Nanobody substitutions against a helix-turn-helix domain protein

Target, a helix-turn-helix domain containing protein (possibly one domain of it): MSPQAQKLLKYLKKHKKIQPLEALKELGIYRLSARILDLRNDGISITTNRIQVKNRQKEICVVAEYKLEAR

Starting binder, a 122-residue nanobody (VHH): QVQLQESGGGLVQAGGSLRLSCAASGTIFSDALMGWYRQAPGKERELVASIISGEPPAYADSVKGRFTISRDNAKNTVYLQMNSLKPEDTAVYYCAVEQVLPSDPLYYYLYWGQGTQVTVSS

Folding the sequences together gives this model.
């Protein structure tokens, strides 16, 4: 498991979920979808939802939210 | 600077098919959401289909089984195949890209095409 994948797993265990902006800002992860695939390949159960968020211009964006699942 | 150009709209009879295309220029990052929205007169814009790398496509319930979104990475183009069209599918269809920028990680960036009209007659 790569160092970035290990950081992502630690973050998800603590916070349960993550979005692309958080991954970039908190973890320095530029390719979150690839790191999520790494965790899934290691047997970690992660679901993806598409959620609405407002950006700072008050525009509604749809983004991925990855959630760590129990088992 | 992402620019999006839709094409393929038009008039079609109910039960017919159309294929929309969205050519993108500029840098689109691997984690971008690329999608199709639509807006009918007097209604709010709604997301009808989207692609995120590493995930199955997602669809609004009203179009599931009838619409298929796909992406050609070599051409940097997103498609919407619309089958079994109904009058209620009549709308302006917009292509959108939603992404973070590593060089300016302040917020999500949202880019729109100009829209293409789809009209389904009964």
């Amino acid at each position: 498991m790569s160092p970035q994948a290990q950081k992502l797993l630690k973050y998800l265990k603590k916070h349960k979920k993550i979005q692309p902006l958080e991954a970039l800002k908190e973890l320095g992860i530029y390719r979150l979808s690839a790191r999520i695939l790494d965790l899934r390949n290691d047997g970690i159960s992660i679901t993806t939802n598409r959620i609405q968020v407002k950006n700072r211009q008050k525009e509604i964006c749809v983004v991925a939210e990855y959630k760590l699942e129990a088992r | 600077q992402v620019q999006l150009q839709e094409s393929g709209g038009g008039l079609v009879q109910a039960g017919g098919s159309l294929r929309l295309s969205c050519a993108a220029s500029g840098t689109i990052f691997s984690d971008a959401l690329m999608g199709w929205y639509r807006q009918a007169p007097g209604k709010e814009r709604e997301l009808v289909a989207s692609i995120i790398s590493g995930e199955p496509p997602a669809y609004a319930d009203s179009v599931k089984g009838r619409f298929t979104i796909s992406r050609d990475n070599a051409k940097n183009t997103v498609y919407l195949q619309m089958n079994s069209l109904k009058p209620e599918d009549t709308a302006v269809y917009y292509c959108a890209v939603e992404q973070v920028l590593p060089s300016d990680p302040l917020y999500y960036y949202l880019y729109w095409g100009q829209g293409t009209q789809v009209t389904v007659s009964s």

The site on the target spans helices (Pro20, Leu21, Leu24, Lys25, Leu32, Ser33, Arg40), strands (Thr48, Arg50, Val53, Asn55, Glu59 to Ala64, Tyr66) and loops (Gln19, Tyr30, Arg31, Arg56). Numbering is sequential along each chain and follows no antibody scheme. All structures and binding effects here are computed, and none is measured. Each variant is one substitution in the template, the best binder up to that point.

1. Computationally, the binder carrying Pro56Arg binds far less favorably than the template. Pro56, in CDR2, hydrogen bonds through its backbone to target Arg50. The variant has no reliable pose, so its contacts are unknown. Arginine could offer the same backbone oxygen, but it frees a loop that proline restrains and adds positive charge near a target arginine, and either may be costly.

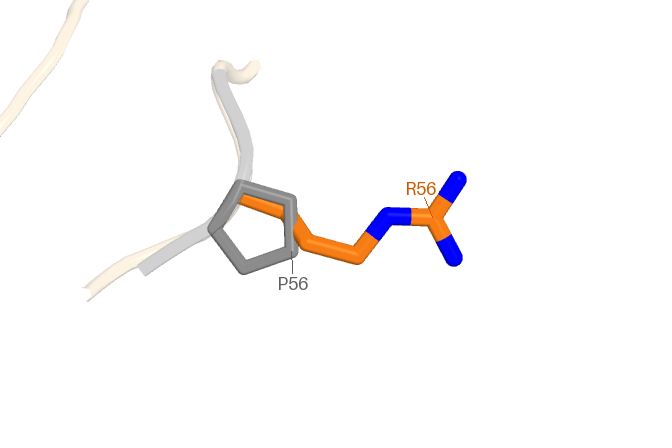
Pro56Arg overlaid on the template's pose, with the old side chain gray and the new one orange; target residues, blue in these close-ups, are too distant to be drawn here. Each close-up shows one of several predicted models, with close polar atoms joined by dashes; the text follows the consensus of the predictions, so the two can differ.

2. With Ser50Gly introduced, the predicted affinity of the binder for the target falls steeply. Ser50, also in CDR2, hydrogen bonds to target Arg50, and the glycine variant cannot be placed with confidence. Glycine has no hydroxyl and makes the backbone more flexible, so it probably deprives the arginine of a well-positioned partner.

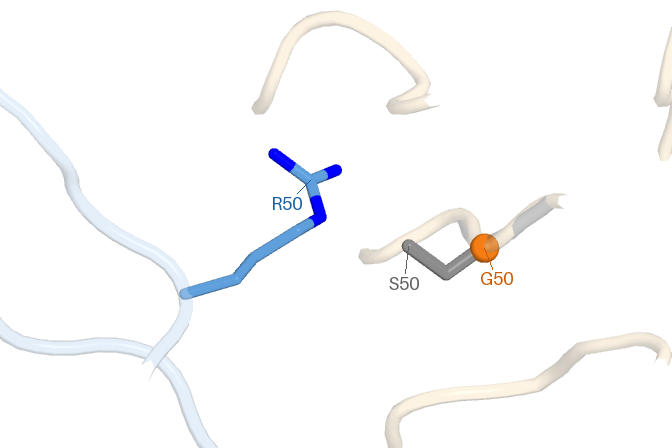
Ser50Gly overlaid on the template's pose, with target Arg50.

3. Swapped into the template, Leu110Pro severely impairs modelled binding. Leu110, in CDR3, lies against Glu59 and Cys61 on a target strand. No dependable complex emerges with proline. Its ring has less reach than leucine and removes a backbone NH, which may distort this end of the loop.

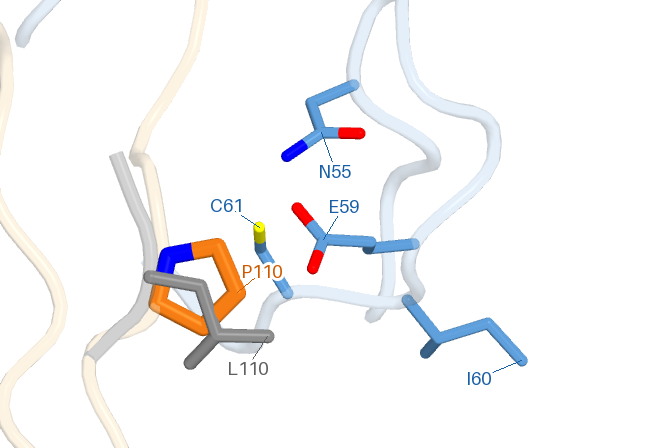
Leu110Pro overlaid on the template's pose, with target Asn55, Glu59, Ile60 and Cys61.

4. Predicted affinity following Pro105Met, with the template as reference, decreases sharply. Pro105, in CDR3, rests on helical Leu24 of the target, while the variant's placement is uncertain. Methionine is also nonpolar, so the likelier explanation is the loss of a compact ring that holds the loop in shape.

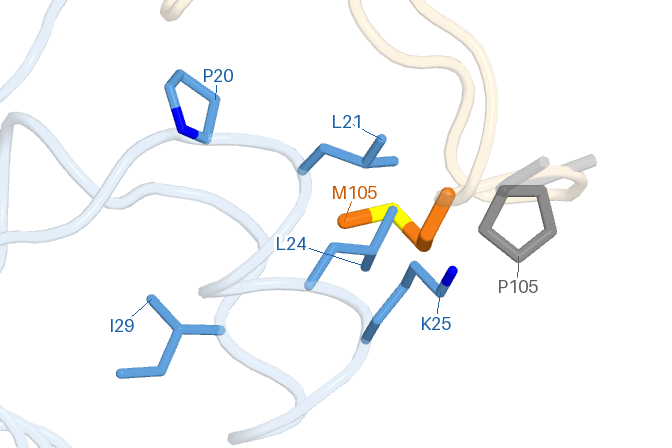
Pro105Met overlaid on the template's pose, with target Pro20, Leu21, Leu24, Lys25 and Ile29.

5. The binder carrying Tyr108Arg is computed to bind much less well than the template. Tyr108, in CDR3, sits among target Pro20, Leu21, Val53 and Val63, and hydrogen bonds to Gln19 and the Leu21 backbone. The arginine variant yields no trustworthy pose. A flexible, charged side chain is probably a poor substitute for an aromatic ring in these largely nonpolar surroundings.

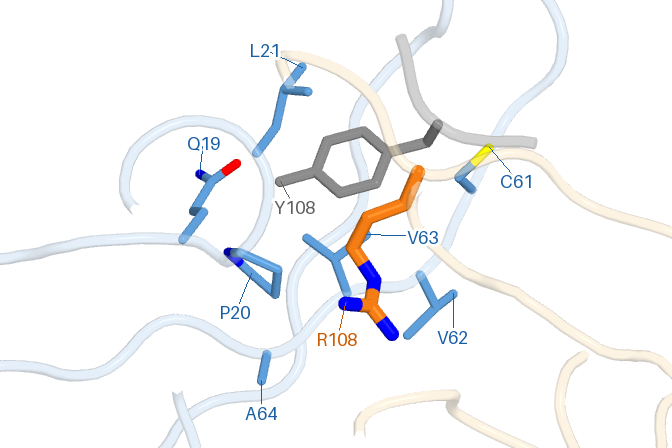
Tyr108Arg overlaid on the template's pose, with target residues including Gln19, Pro20, Leu21 and Val63.

6. With Ile52Asp introduced, modelled affinity drops a long way. Ile52, in CDR2, contacts target Arg50 and Ala64, and with aspartate the binding geometry is unresolved. An acid might seem suited to a neighboring arginine, but the result suggests that isoleucine's nonpolar bulk matters more here than a possible charge pair.

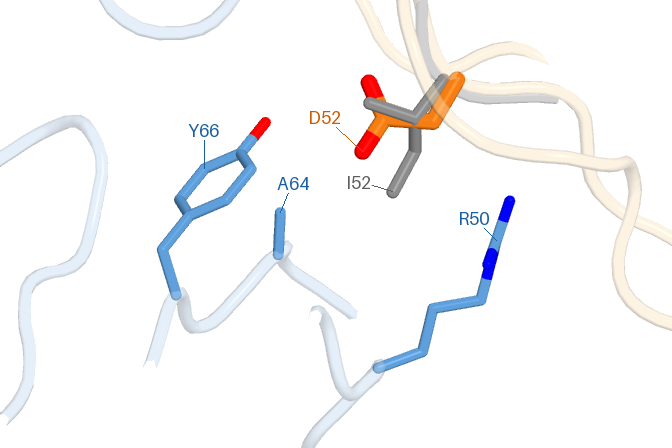
Ile52Asp overlaid on the template's pose, with target Arg50, Ala64 and Tyr66.

7. Placed in the template, Asp31Gln greatly weakens predicted binding. Asp31, in CDR1, touches target Arg31 and Leu32, and hydrogen bonds to Ser33 and to the backbone of Leu32 and Ser33. The variant does not settle into a credible pose. A short carboxylate suits exposed backbone NH groups at the start of a helix, and the longer, neutral glutamine probably cannot reproduce that fit.

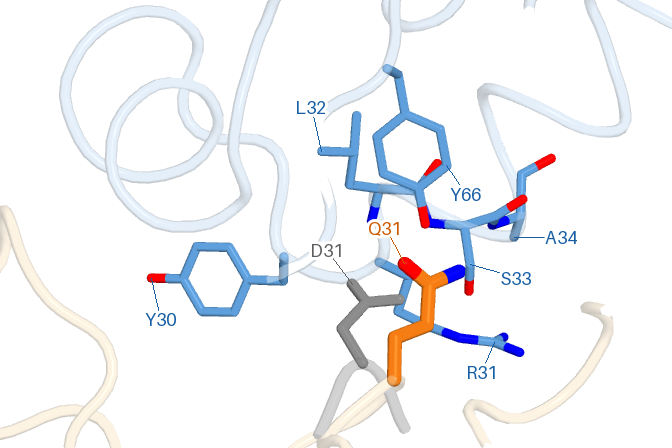
Asp31Gln overlaid on the template's pose, with target Tyr30 to Ala34 and Tyr66.

8. Computed affinity following Leu110Ile increases relative to the template. Leucine contacts target Glu59 and Cys61, whereas isoleucine shows contact with Cys61 alone, so added contacts do not explain the gain. Isoleucine keeps the nonpolar bulk and backbone NH that proline gives up, and its branching may favor an extended backbone. Leu110Ile enters the template.

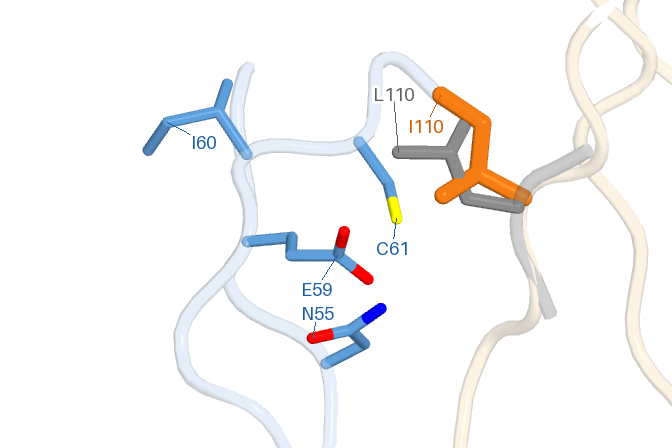
Leu110Ile, with target Asn55, Glu59, Ile60 and Cys61.

9. Computationally, the binder carrying Asp31Met compares very poorly with the template. Asp31 supplies the CDR1 hydrogen bonds to target Leu32 and Ser33, and no reliable pose is found once it is replaced. Methionine offers nonpolar surface but no comparable hydrogen bonding. Together with the glutamine result, this points to a need for a short, charged acceptor.

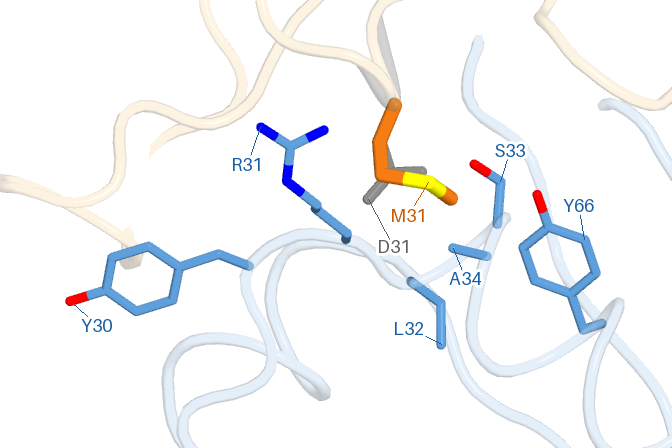
Asp31Met overlaid on the template's pose, with target Tyr30 to Ala34 and Tyr66.

10. With Val100Pro introduced, predicted affinity falls. Val100, in CDR3, covers target Pro20, Leu21 and Leu24; proline keeps Pro20 and Leu21 but loses Leu24. CDR1 changes too. Binder Phe29 gains contact with target Tyr30, and binder Ser30 meets target Arg31 and hydrogen bonds through its backbone to Ser33. Meanwhile, binder Asp31 loses its contact with Arg31 and its hydrogen bonds to the backbone of Leu32 and Ser33. The new interactions apparently fail to make up for those lost.

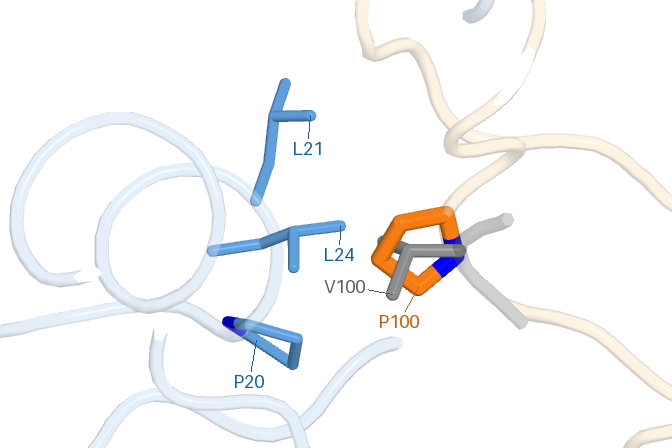
Val100Pro, with target Pro20, Leu21 and Leu24.

11. Swapped into the template, Ile52Val heavily impairs modelled binding. Isoleucine lies against target Arg50 and Ala64, and the valine variant cannot be positioned confidently. Valine is similarly nonpolar and branched but one carbon smaller. The position therefore seems to need isoleucine's reach as well as its hydrophobicity, although without a pose this remains an inference.

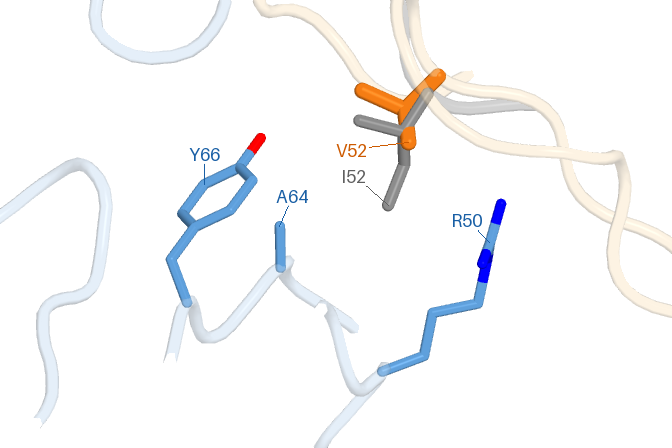
Ile52Val overlaid on the template's pose, with target Arg50, Ala64 and Tyr66.

12. Predicted affinity following Tyr108Ala is far below that of the template. In the current template, Tyr108 contacts target Cys61 as well as Pro20, Leu21, Val53 and Val63, and still hydrogen bonds to Gln19 and the Leu21 backbone. Alanine gives no dependable complex. Since neither a methyl group nor a long cation serves, the tyrosine's shape and polar tip probably both contribute.

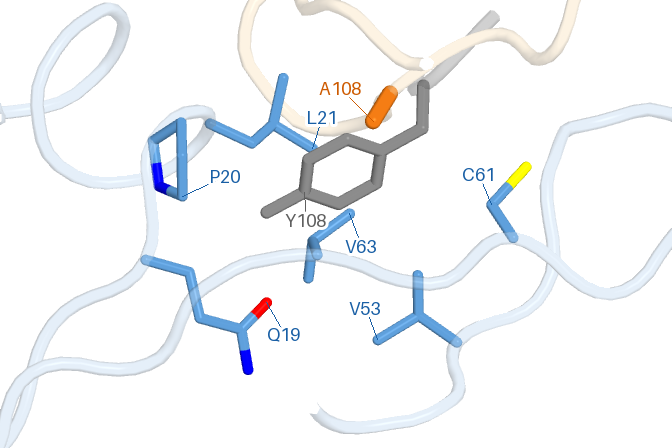
Tyr108Ala overlaid on the template's pose, with target Gln19, Pro20, Leu21, Val53, Cys61 and Val63.

13. The binder carrying Ile52Tyr is computed to bind far more weakly than the template. Isoleucine's fit against target Arg50 and Ala64 gives way to an uncertain pose, perhaps because the ring crowds the strand surface. With acidic, smaller and larger replacements all faring badly, position 52 appears to demand a close match in size and shape.

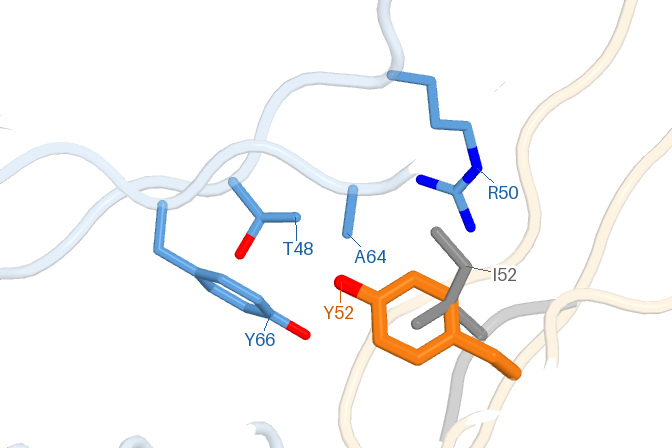
Ile52Tyr overlaid on the template's pose, with target Thr48, Arg50, Ala64 and Tyr66.

14. With Glu98Ile introduced, predicted affinity rises. Glu98, in CDR3, lies against target Cys61 and Val62 and hydrogen bonds to the Val62 backbone. Isoleucine gives up that bond but keeps both packing partners, and binder Pro102 gains contact with target Leu24. Covering this nonpolar stretch of strand without burying a charge is plausibly worth more than the hydrogen bond. Glu98Ile joins Leu110Ile in the template.

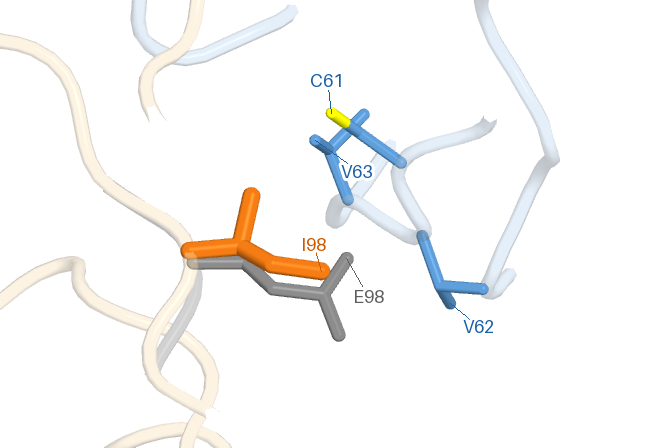
Glu98Ile, with target Cys61, Val62 and Val63.

15. Placed in the template, Tyr107His leaves modelled binding about the same. At this CDR3 position both rings rest against Arg56 in a target loop, although the variant loses the contact between binder Pro102 and target Leu24. Either flat ring seems adequate beside the arginine. The template keeps Tyr107.

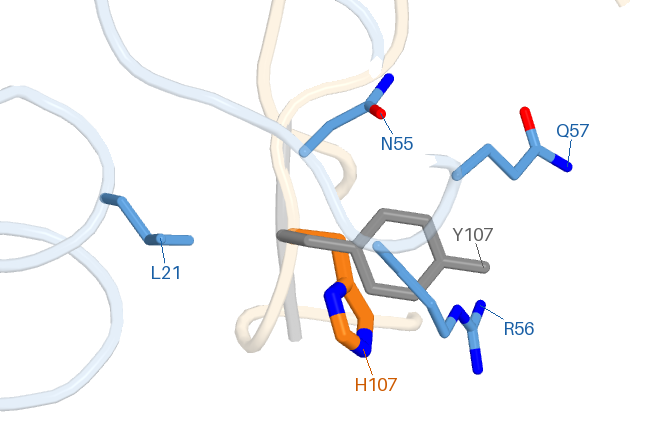
Tyr107His, with target Leu21, Asn55, Arg56 and Gln57.

16. Computed affinity following Tyr109Glu, with the template as reference, increases. Neither residue at this CDR3 position makes a persistent contact with the target. Nearby, binder Tyr107 gains contact with target Asn55, while the template's hydrogen bond from the Tyr108 backbone to Asn55 disappears. So does a contact between Ile110 and target Glu59, which comes and goes between models. These shifts do not clearly explain the gain; a small loop adjustment or attraction to the positively charged target is possible. Tyr109Glu is carried forward.

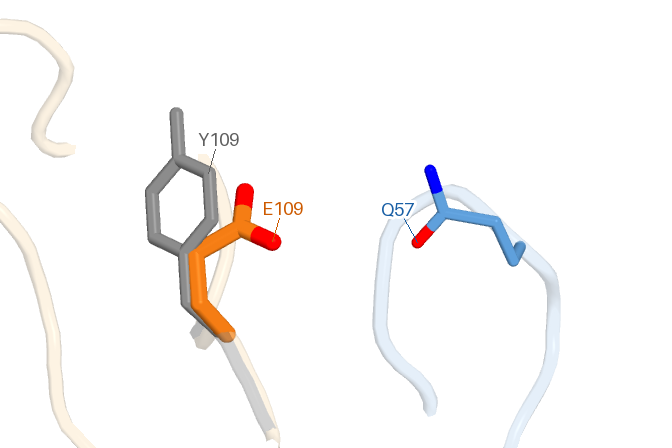
Tyr109Glu, with target Gln57.

17. Computationally, the binder carrying Leu33Glu binds less favorably than the template. Leu33, in CDR1, contacts target Val62, and glutamate trades this for a salt bridge with target Arg50. Binder Tyr37 gains contact with Cys61 and a hydrogen bond to the Val62 backbone, and binder Asp31 touches Ser33 but leaves Pro20. Binder Ile98 also loses Val62, and Pro102 loses Leu24. The lost nonpolar contacts, especially around target Val62, appear to outweigh the new polar ones.

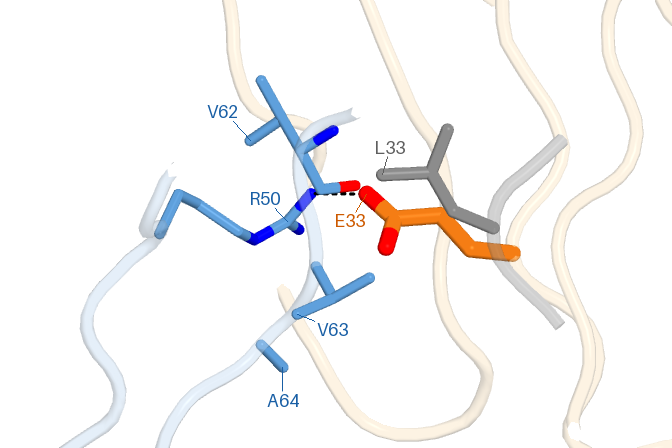
Leu33Glu, with target Arg50, Val62, Val63 and Ala64.

18. With Ser50Arg introduced, predicted affinity falls drastically. The binder's serine hydrogen bonds to target Arg50, and its replacement leaves no credible pose. A bulky cation facing another arginine probably brings both crowding and repulsion. Taken with the glycine result, this suggests that the position needs a small side chain able to accept a hydrogen bond.

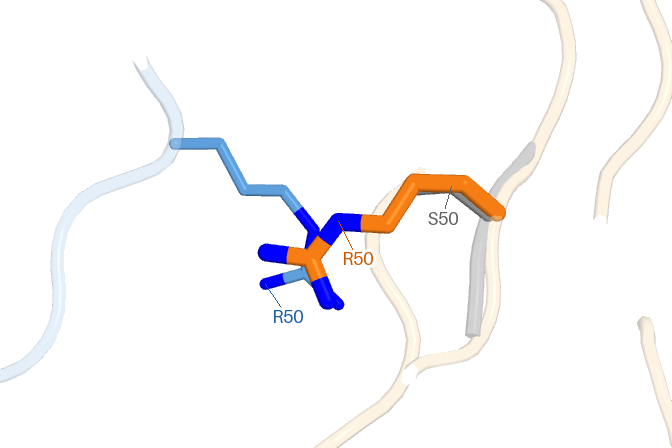
Ser50Arg overlaid on the template's pose, with target Arg50.

The best design overall carries Glu98Ile, Tyr109Glu and Leu110Ile, all in CDR3. It is predicted to bind far better than the starting nanobody, and its interface is modelled with confidence.

Final sequence: QVQLQESGGGLVQAGGSLRLSCAASGTIFSDALMGWYRQAPGKERELVASIISGEPPAYADSVKGRFTISRDNAKNTVYLQMNSLKPEDTAVYYCAVIQVLPSDPLYYEIYWGQGTQVTVSS

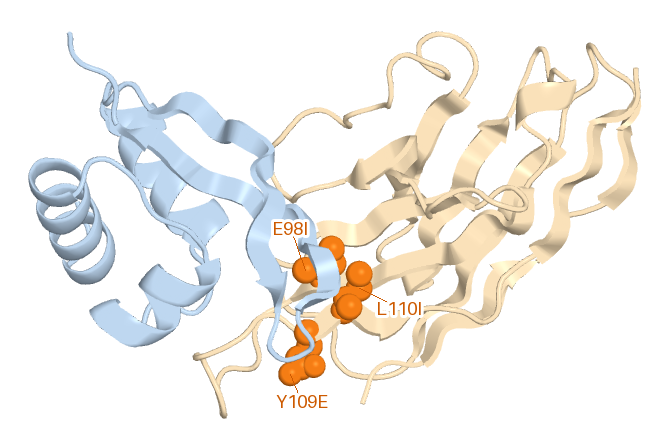
The whole final complex, with the target pale blue, the binder pale orange and the side chains that differ from the start as orange spheres.

Against this target, the predictions favor nonpolar coverage held in place by closely fitted polar groups. The target's Cys61 and Val62 are best met by aliphatic side chains: binder Leu33, Ile98 and Ile110, along with the untested framework residue Leu47. The helical patch around target Leu21 and Leu24 suits binder Val100 and Pro105, while Tyr108 links that helix to the strands and hydrogen bonds to Gln19. Target Leu32 and Ser33 favor the short carboxylate of binder Asp31. Around target Arg50, the preferred set is a small hydroxyl at binder position 50, isoleucine at 52 and proline at 56. Binder Glu55 forms a salt bridge with target Arg40 and a hydrogen bond to Thr48, though no variant tests its importance. There is more latitude at binder position 107, where tyrosine and histidine perform alike, and at 109, where glutamate is favored without steady contact.

The predictions argue against adding positive charge near target Arg50, resizing binder Ile52, replacing Asp31 or Tyr108, removing the prolines at 56 and 105, or introducing proline at 100 or 110. They also disfavor gaining a salt bridge at the expense of nonpolar cover on target Val62.